Q: Which surface of the target, a tail fiber protein from bacterium 1xD42-67, does this 77-residue minibinder cover?

Target: MDKTKHYQLNQWAAGDKVQRIDFNADNAKIDAAIKAVDAKADTRAAQTALDALAATVSGHTSALAGKGNCQIAAGTYTGTGKYGSASPTSLTFPFQPKLVAIQNRAGATPETEDSSYFDYMMMVLVWPVAQYRLCNGRNPVTITWSGNKISWYAESAPRQLNASGRIYHYVALG

Starting binder: DDDDDDDEQLRPIFQILRNGLRQLSDDDDDDEESREIRRALERHIEEFLNGEVSDPDQKESLLQRAVRLFFQLVHRN

A model of the two together, with the target as the first chain:
Amino acid sequence: MDKTKHYQLNQWAAGDKVQRIDFNADNAKIDAAIKAVDAKADTRAAQTALDALAATVSGHTSALAGKGNCQIAAGTYTGTGKYGSASPTSLTFPFQPKLVAIQNRAGATPETEDSSYFDYMMMVLVWPVAQYRLCNGRNPVTITWSGNKISWYAESAPRQLNASGRIYHYVALG
Amino acid sequence: DDDDDDDEQLRPIFQILRNGLRQLSDDDDDDEESREIRRALERHIEEFLNGEVSDPDQKESLLQRAVRLFFQLVHRN
């Protein structure tokens, strides 16, 4: 008695004896095979569940497109009092900055004799070359952009935003 | 005096600020003051980008206010 290739069902030849046990054995194999196929079909994701997941993924893609792709760093430094081309001030970031804003935060009230140097000096440096001094300052700095580092210098420590002991706050965007 | 040159130099700055604002998380735990600062900053950015401000002195003042608000958001977190 030959057998089928996959489920080993009887392939009857002309001289084979027909017996009830051989038919019942085939029926048992067919019944089990159909049950196994049915069980596999039950484990497949429904088309509706797959469609819902696809819609969710599309929504996440749209939401991510609406988020900014800008890196942000913030911090402080204390001025050293050094200035000039031999002693530039610099900041290094974990990314190439495209905008750096630096503000004097003295924590004290403005001096009555010369408040223009203490409480209102803010500098905005924009890659590759632009600078904007906001509040009370027109003194240009000389800027060098190098990878993730920005360096600058000026003709005095206050103009360089590096007055000795002064705390400066910065924000960088990249 | 060429007002288009001012917009050309300032527009990238406001676009960078907008991208930075979008990057700052809008967490459910943000207090109401932080939400007010975000709304004000977004309004200032929109005023510039939508062309609602034409006076050069007002454009500089708008930049000052926007950068100051951005400082407040970053340093509150």
């Amino acid at each position: 008695m030959d057998k089928t290739k996959h489920y080993q069902l009887n392939q009857w030849a002309a001289g084979d004896k027909v017996q009830r046990i051989d038919f019942n054995a085939d029926n048992a194999k067919i019944d089990a095979a159909i049950k196994a196929v049915d069980a596999k079909a039950d484990t497949r994701a429904a088309q509706t569940a797959l469609d819902a997941l696809a819609a969710t993924v599309s929504g996440h893609t749209s939401a991510l497109a609406g988020k900014g792709n800008c890196q942000i760093a913030a911090g402080t430094y204390t001025g050293t009092g050094k200035y000039g081309s031999a002693s530039p001030t610099s900041l290094t970031f974990p990314f190439q900055p495209k905008l750096v804003a630096i503000q004097n935060r003295a924590g004290a009230t403005p001096e009555t004799e010369d408040s223009s140097y203490f409480d209102y000096m803010m500098m905005v440096l924009v890659w590759p070359v632009a600078q904007y001094r906001l509040c009370n300052g027109r003194n240009p700095v000389t800027i060098t952009w190098s990878g993730n580092k920005i360096s600058w210098y000026a003709e005095s420590a206050p103009r360089q935003l590096n007055a000795s002991g002064r705390i400066y706050h910065y924000v960088a965007l990249g | 005096d060429d007002d288009d040159d001012d917009d050309e130099q300032l527009r990238p700055i406001f676009q960078i600020l907008r991208n930075g604002l979008r990057q700052l998380s809008d967490d459910d735990d943000d207090d109401e003051e932080s939400r007010e600062i975000r709304r004000a900053l977004e309004r200032h950015i929109e005023e510039f980008l939508n062309g609602e401000v034409s006076d050069p002195d007002q454009k500089e003042s708008l930049l000052q206010r926007a950068v100051r608000l951005f400082f407040q958001l970053v340093h509150r977190n």

A: It covers a largely hydrophobic patch of strands, including target I72, V124, V126, V171 and L173, and the loops beside it. Binder helix 1 contributes L10, I13, I16, Q23 and L24, and helix 3 contributes Q64, V67, F70, F71 and V74. Every structure and binding outcome here is computed, not measured. Each mutant is built on and compared with the baseline, the best design so far.

Q: In helix 3, Q64 rests against target L134 and R68 grazes C135. Is Q64G+R68N an upgrade?

A: Yes, a predicted upgrade, and it becomes the baseline. N68 hydrogen-bonds to target Q103 and meets T109, while G64 makes only faint contact. Target E111 gains a hydrogen bond from binder S61 and a salt bridge from R65. Smaller side chains may let the helix settle closer, though neither change earns the credit alone.

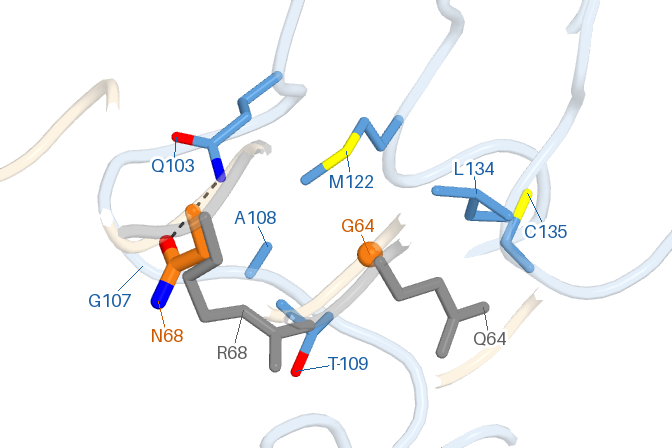
Q64G+R68N near target Q103, T109 and L134, with old side chains gray, new ones orange and target residues blue. In every panel, a dashed line is a polar contact in that particular model; some don't hold up in repeat predictions, and the text doesn't count them.

Q: Binder L63 touches target Y132, and R65 pairs with E111. Is the L63Y+R65G mutant a stronger binder?

A: No, it is predicted to be weaker. Y63 meets target V124, but contacts with Y132 and E111 disappear. Glycine cannot form the salt bridge and may also loosen the helix.

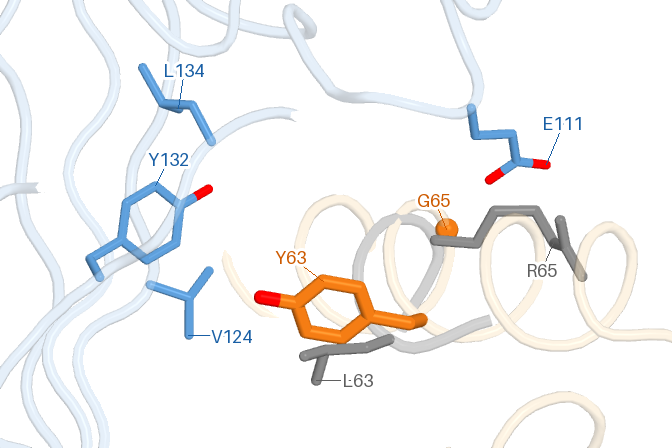
L63Y+R65G beside target E111, V124 and Y132.

Q: In helix 1, Q23 leans on target I72. Does Q23S give the target a stronger partner?

A: Yes, a stronger one in the model, and S23 is kept. It hydrogen-bonds to the backbone of target N69 and C70, and binder N19 now also bonds to N69. Serine's short reach probably suits a close approach to this loop.

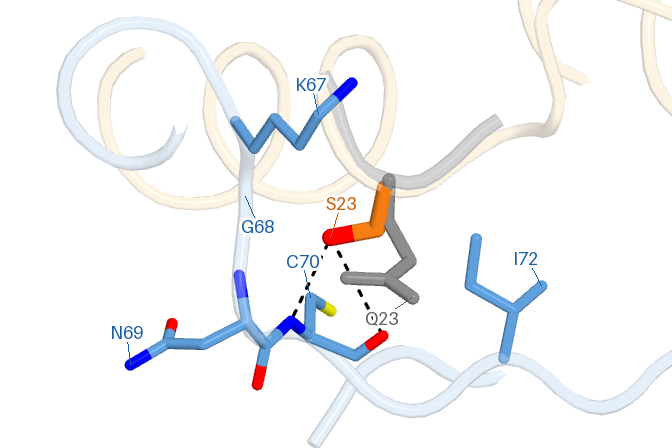
Q23S beside target N69, C70 and I72.

Q: Binder G20 skims target C70, I72 and L173, while F71 lies against A101, Q103, V171 and their neighbors. Does G20Y+F71Y leave binding intact?

A: No, it severely impairs predicted binding. The binder cannot be placed reliably, so there are no contacts to explain why. Crowding by either tyrosine is plausible.

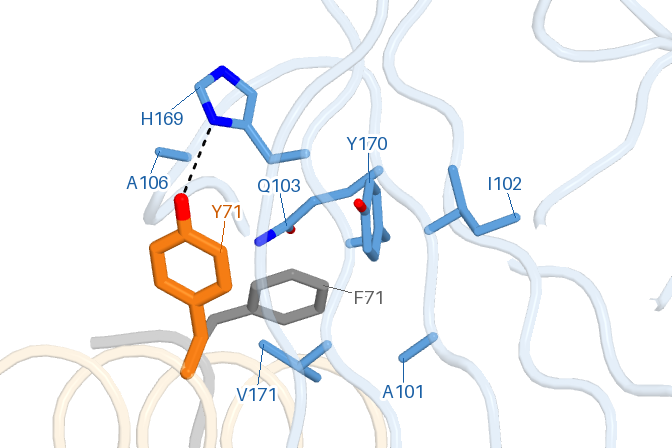
F71Y among target A101, Q103 and V171.

Q: L62, in helix 3, has no lasting target contact. Is L62V an upgrade?

A: No, more of a predicted sidegrade, so leucine stays. Valine also makes no stable contact, which probably explains the indifference.

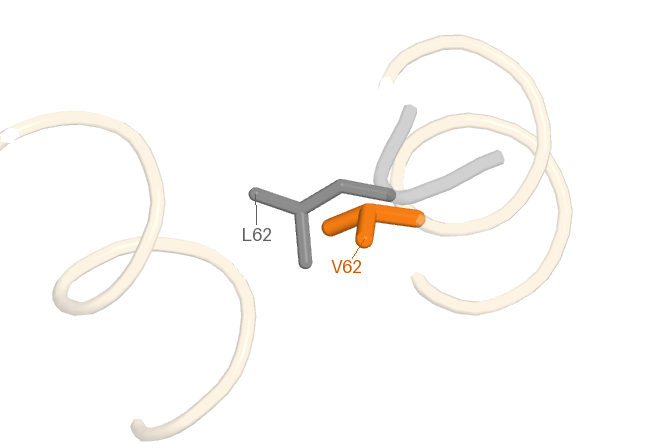
L62V, with no target residue close enough to draw.

Q: Binder N19 and S23 hydrogen-bond to the target loop around N69. Is N19T+S23V a stronger binder?

A: No, it is predicted to be far weaker. Both new residues touch target C70, but their hydrogen bonds are gone, as is the backbone bond from binder R22 to target G68. Branching near the backbone may obstruct the loop.

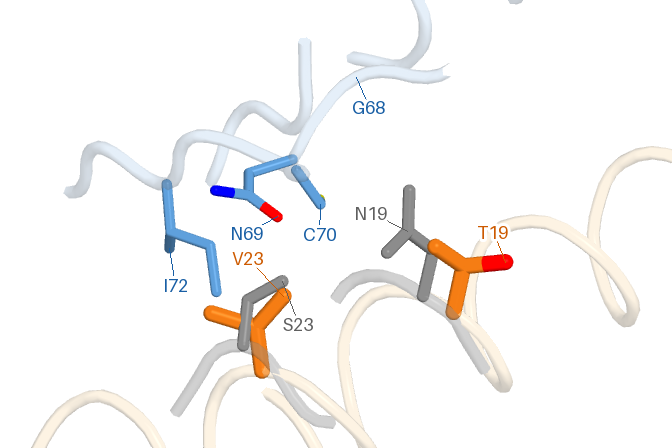
N19T+S23V beside target G68, N69 and C70.

Q: With S23 bonding to the backbone of target N69 and C70, does S23N make a stronger partner?

A: No, a weaker one by prediction. N23 still bonds to target C70, but the links to the N69 and G68 backbone are lost. Polarity alone seems insufficient without serine's size.

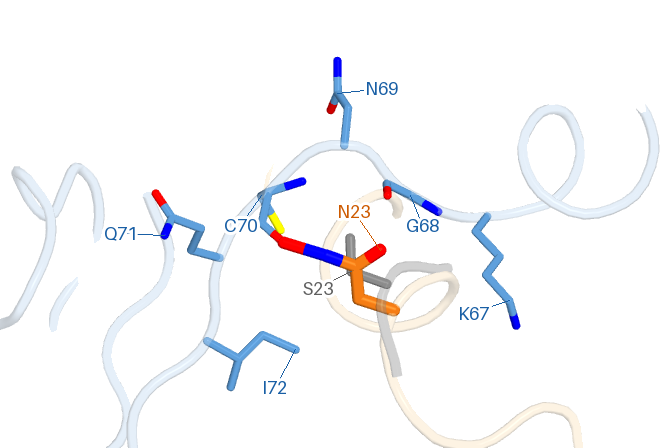
S23N near target G68, N69 and C70.

Q: Does S23P, replacing that same loop-binding serine, leave binding intact?

A: No, it impairs modelled binding. P23 touches target C70 and I72, but binder positions 19, 22 and 23 lose their loop hydrogen bonds. Proline cannot donate one and may distort the helix.

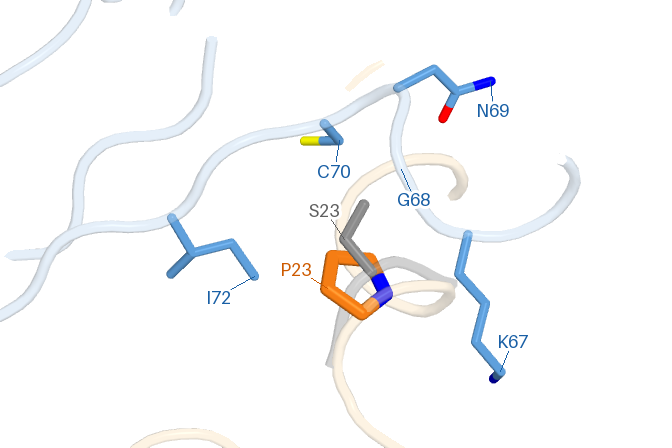
S23P near target N69, C70 and I72.

Q: Binder I13 contacts target V126 and Y132, and F71 covers the strands around A101 and V171. Is I13K+F71L an upgrade?

A: No, a computed sidegrade, and it is not kept. K13 lies along target V124 and V126 and bonds to the V124 backbone. L71 holds most of the ring's contacts, though target A101 and I102 drop out, as does Y132 elsewhere. Gains and losses may cancel.

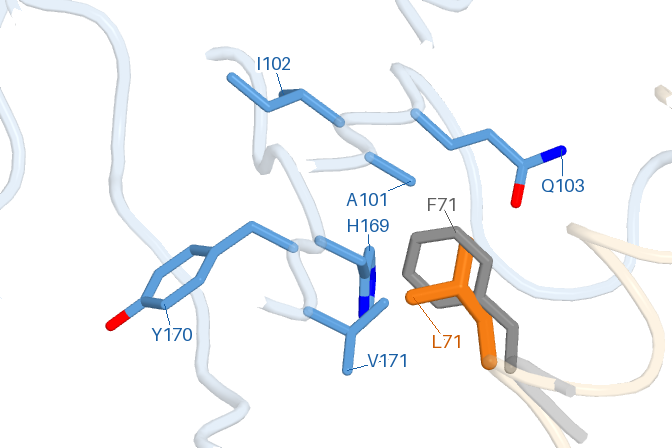
F71L among target Q103, H169 and V171.

Q: Binder S23 holds the target's N69 loop, and N68 touches G107 and T109. Is S23Q+N68R a stronger binder?

A: No, restoring these starting residues weakens predicted binding. R68 meets target M122, while Q23 touches the loop without hydrogen-bonding. The earlier Q23S result suggests that losing serine contributes.

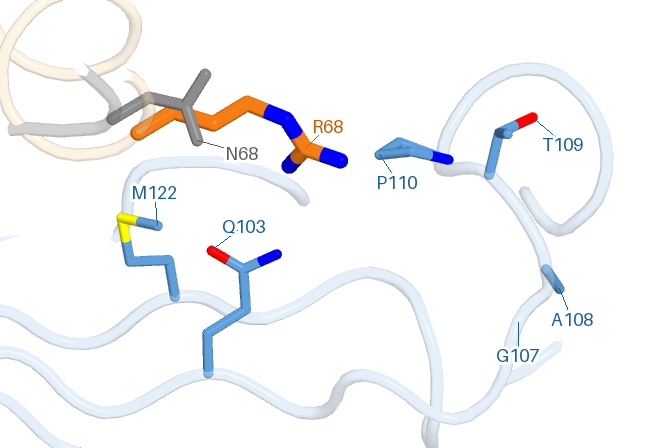
N68R near target G107, T109 and M122.

Q: P12, in helix 1, makes no consistent target contact. Does P12R give the target a stronger partner?

A: Yes, a stronger predicted partner, and R12 joins the baseline. It rests on target V126. Binder I13 gains target L99 and V124, and binder E60 reaches C135, while contacts with target Y132 fade. Both the longer side chain and removing a helix-straining proline may help.

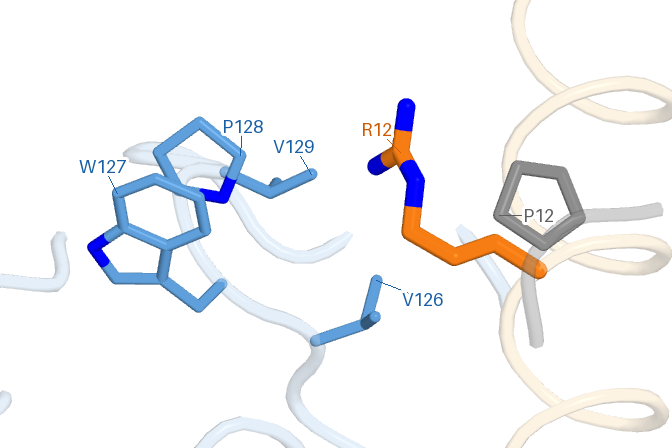
P12R beside target V126, W127 and V129.

Q: Binder Q9 touches target V129, and N19 bonds to N69. Does Q9I+N19D leave binding intact?

A: Yes, predicted binding is essentially untouched, and the baseline stands. I9 still meets target V129, while D19 only brushes the loop. The N19 hydrogen bonds may be dispensable, unless I9 compensates.

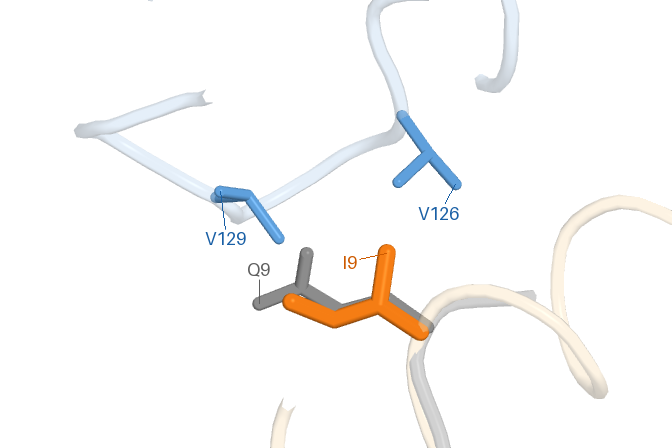
Q9I near target V126 and V129.

Q: In helix 3, F70 sits against target V171 and L173. Is F70W an upgrade?

A: No, a predicted downgrade. W70 keeps those contacts and adds target I72, but binder E60 loses C135. The larger ring may shift the helix.

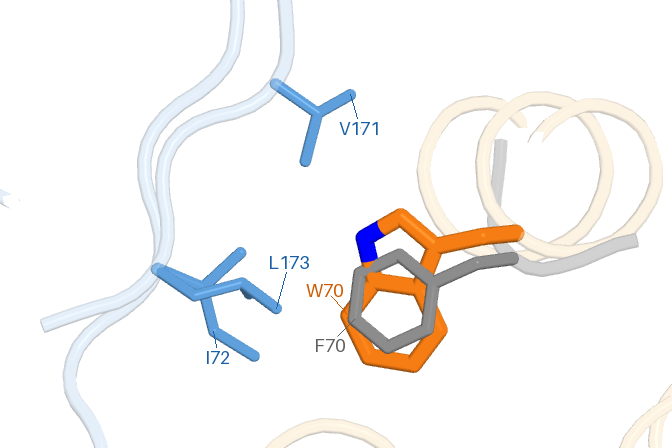
F70W beside target I72, V171 and L173.

Q: Binder L10 now lacks a stable contact, while N19 bonds to target N69. Is L10Y+N19D a stronger binder?

A: No, it is expected to bind about as well and is not kept. Y10 reaches target L134 and binder E60 bonds to the C135 backbone, perhaps offsetting the bonds D19 fails to make.

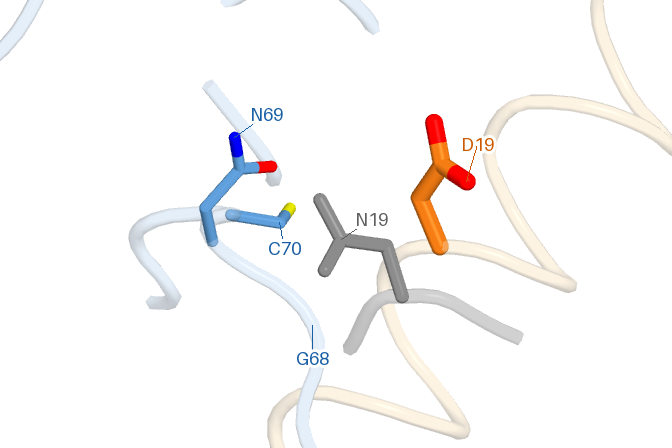
N19D beside target G68, N69 and C70.

Q: Binder L24 contacts target I72, and V74 contacts V171. Does L24V+V74H make a stronger partner?

A: No, a weaker one in the model. Both replacements only graze the target. Shorter valine and more polar histidine probably cover this hydrophobic patch less well.

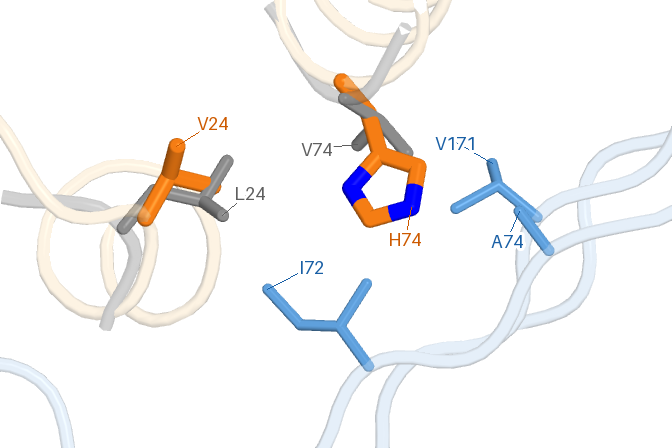
L24V+V74H near target I72, A74 and V171.

Q: Binder I16 nestles among target K98, L99 and L173, and N19 bonds to N69. Does I16P+N19E leave binding intact?

A: No, it impairs predicted binding. P16 retains only target L99, and E19 scarcely reaches the loop. Lost packing and a proline within the helix are plausible causes, though E19 may contribute.

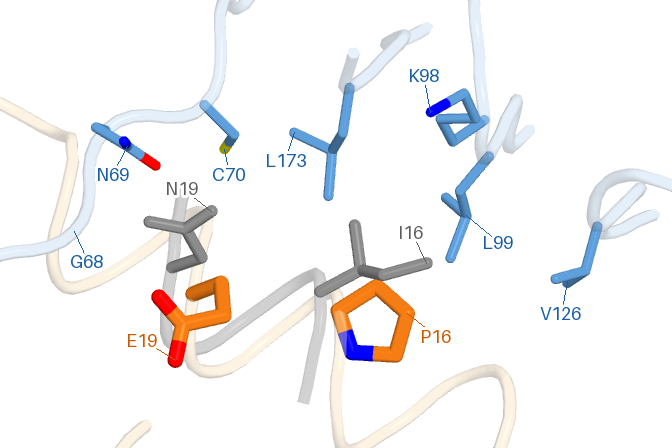
I16P+N19E near target N69, K98, L99 and L173.

Q: In helix 3, E60 touches target C135. Is E60Y an upgrade?

A: No, a predicted sidegrade, so E60 stays. Y60 adds contact with target L134, and the contacts do not explain why that brings no benefit.

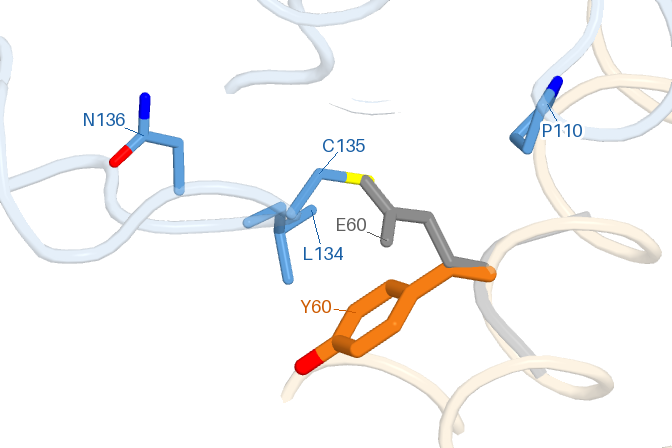
E60Y beside target L134 and C135.

Q: Which design is best overall?

A: The one carrying P12R+Q23S+Q64G+R68N, which is predicted to bind far better than the start, with a confidently modelled interface.

Final binder: DDDDDDDEQLRRIFQILRNGLRSLSDDDDDDEESREIRRALERHIEEFLNGEVSDPDQKESLLGRAVNLFFQLVHRN

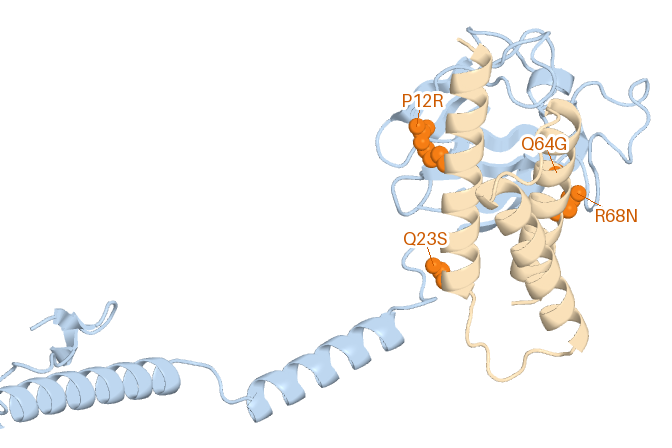
The final complex, with the target pale blue, the binder pale orange and side chains that differ from the start as orange spheres.

Q: What does this target want from a binder?

A: The predictions favor a hydrophobic center with polar edges. Binder I13, I16, L24, L63, V67, F70, F71 and V74 cover the strands, although lysine at 13 and leucine at 71 are tolerated together. Arginine is preferred to proline at 12.

At one edge, small, hydrogen-bonding S23 and the R22 backbone hold the target's G68 to C70 loop. At the other, glycine at 64 with asparagine at 68 is favored, alongside S61 and positively charged R65 facing target E111. Binder positions 9, 10, 60 and 62 appear more forgiving, as does aspartate at 19.

The predictions disfavor glutamine, asparagine or proline at 23 and tryptophan at 70. They also argue against the pairs L63Y+R65G, L24V+V74H and I16P+N19E, and most strongly against G20Y+F71Y and N19T+S23V.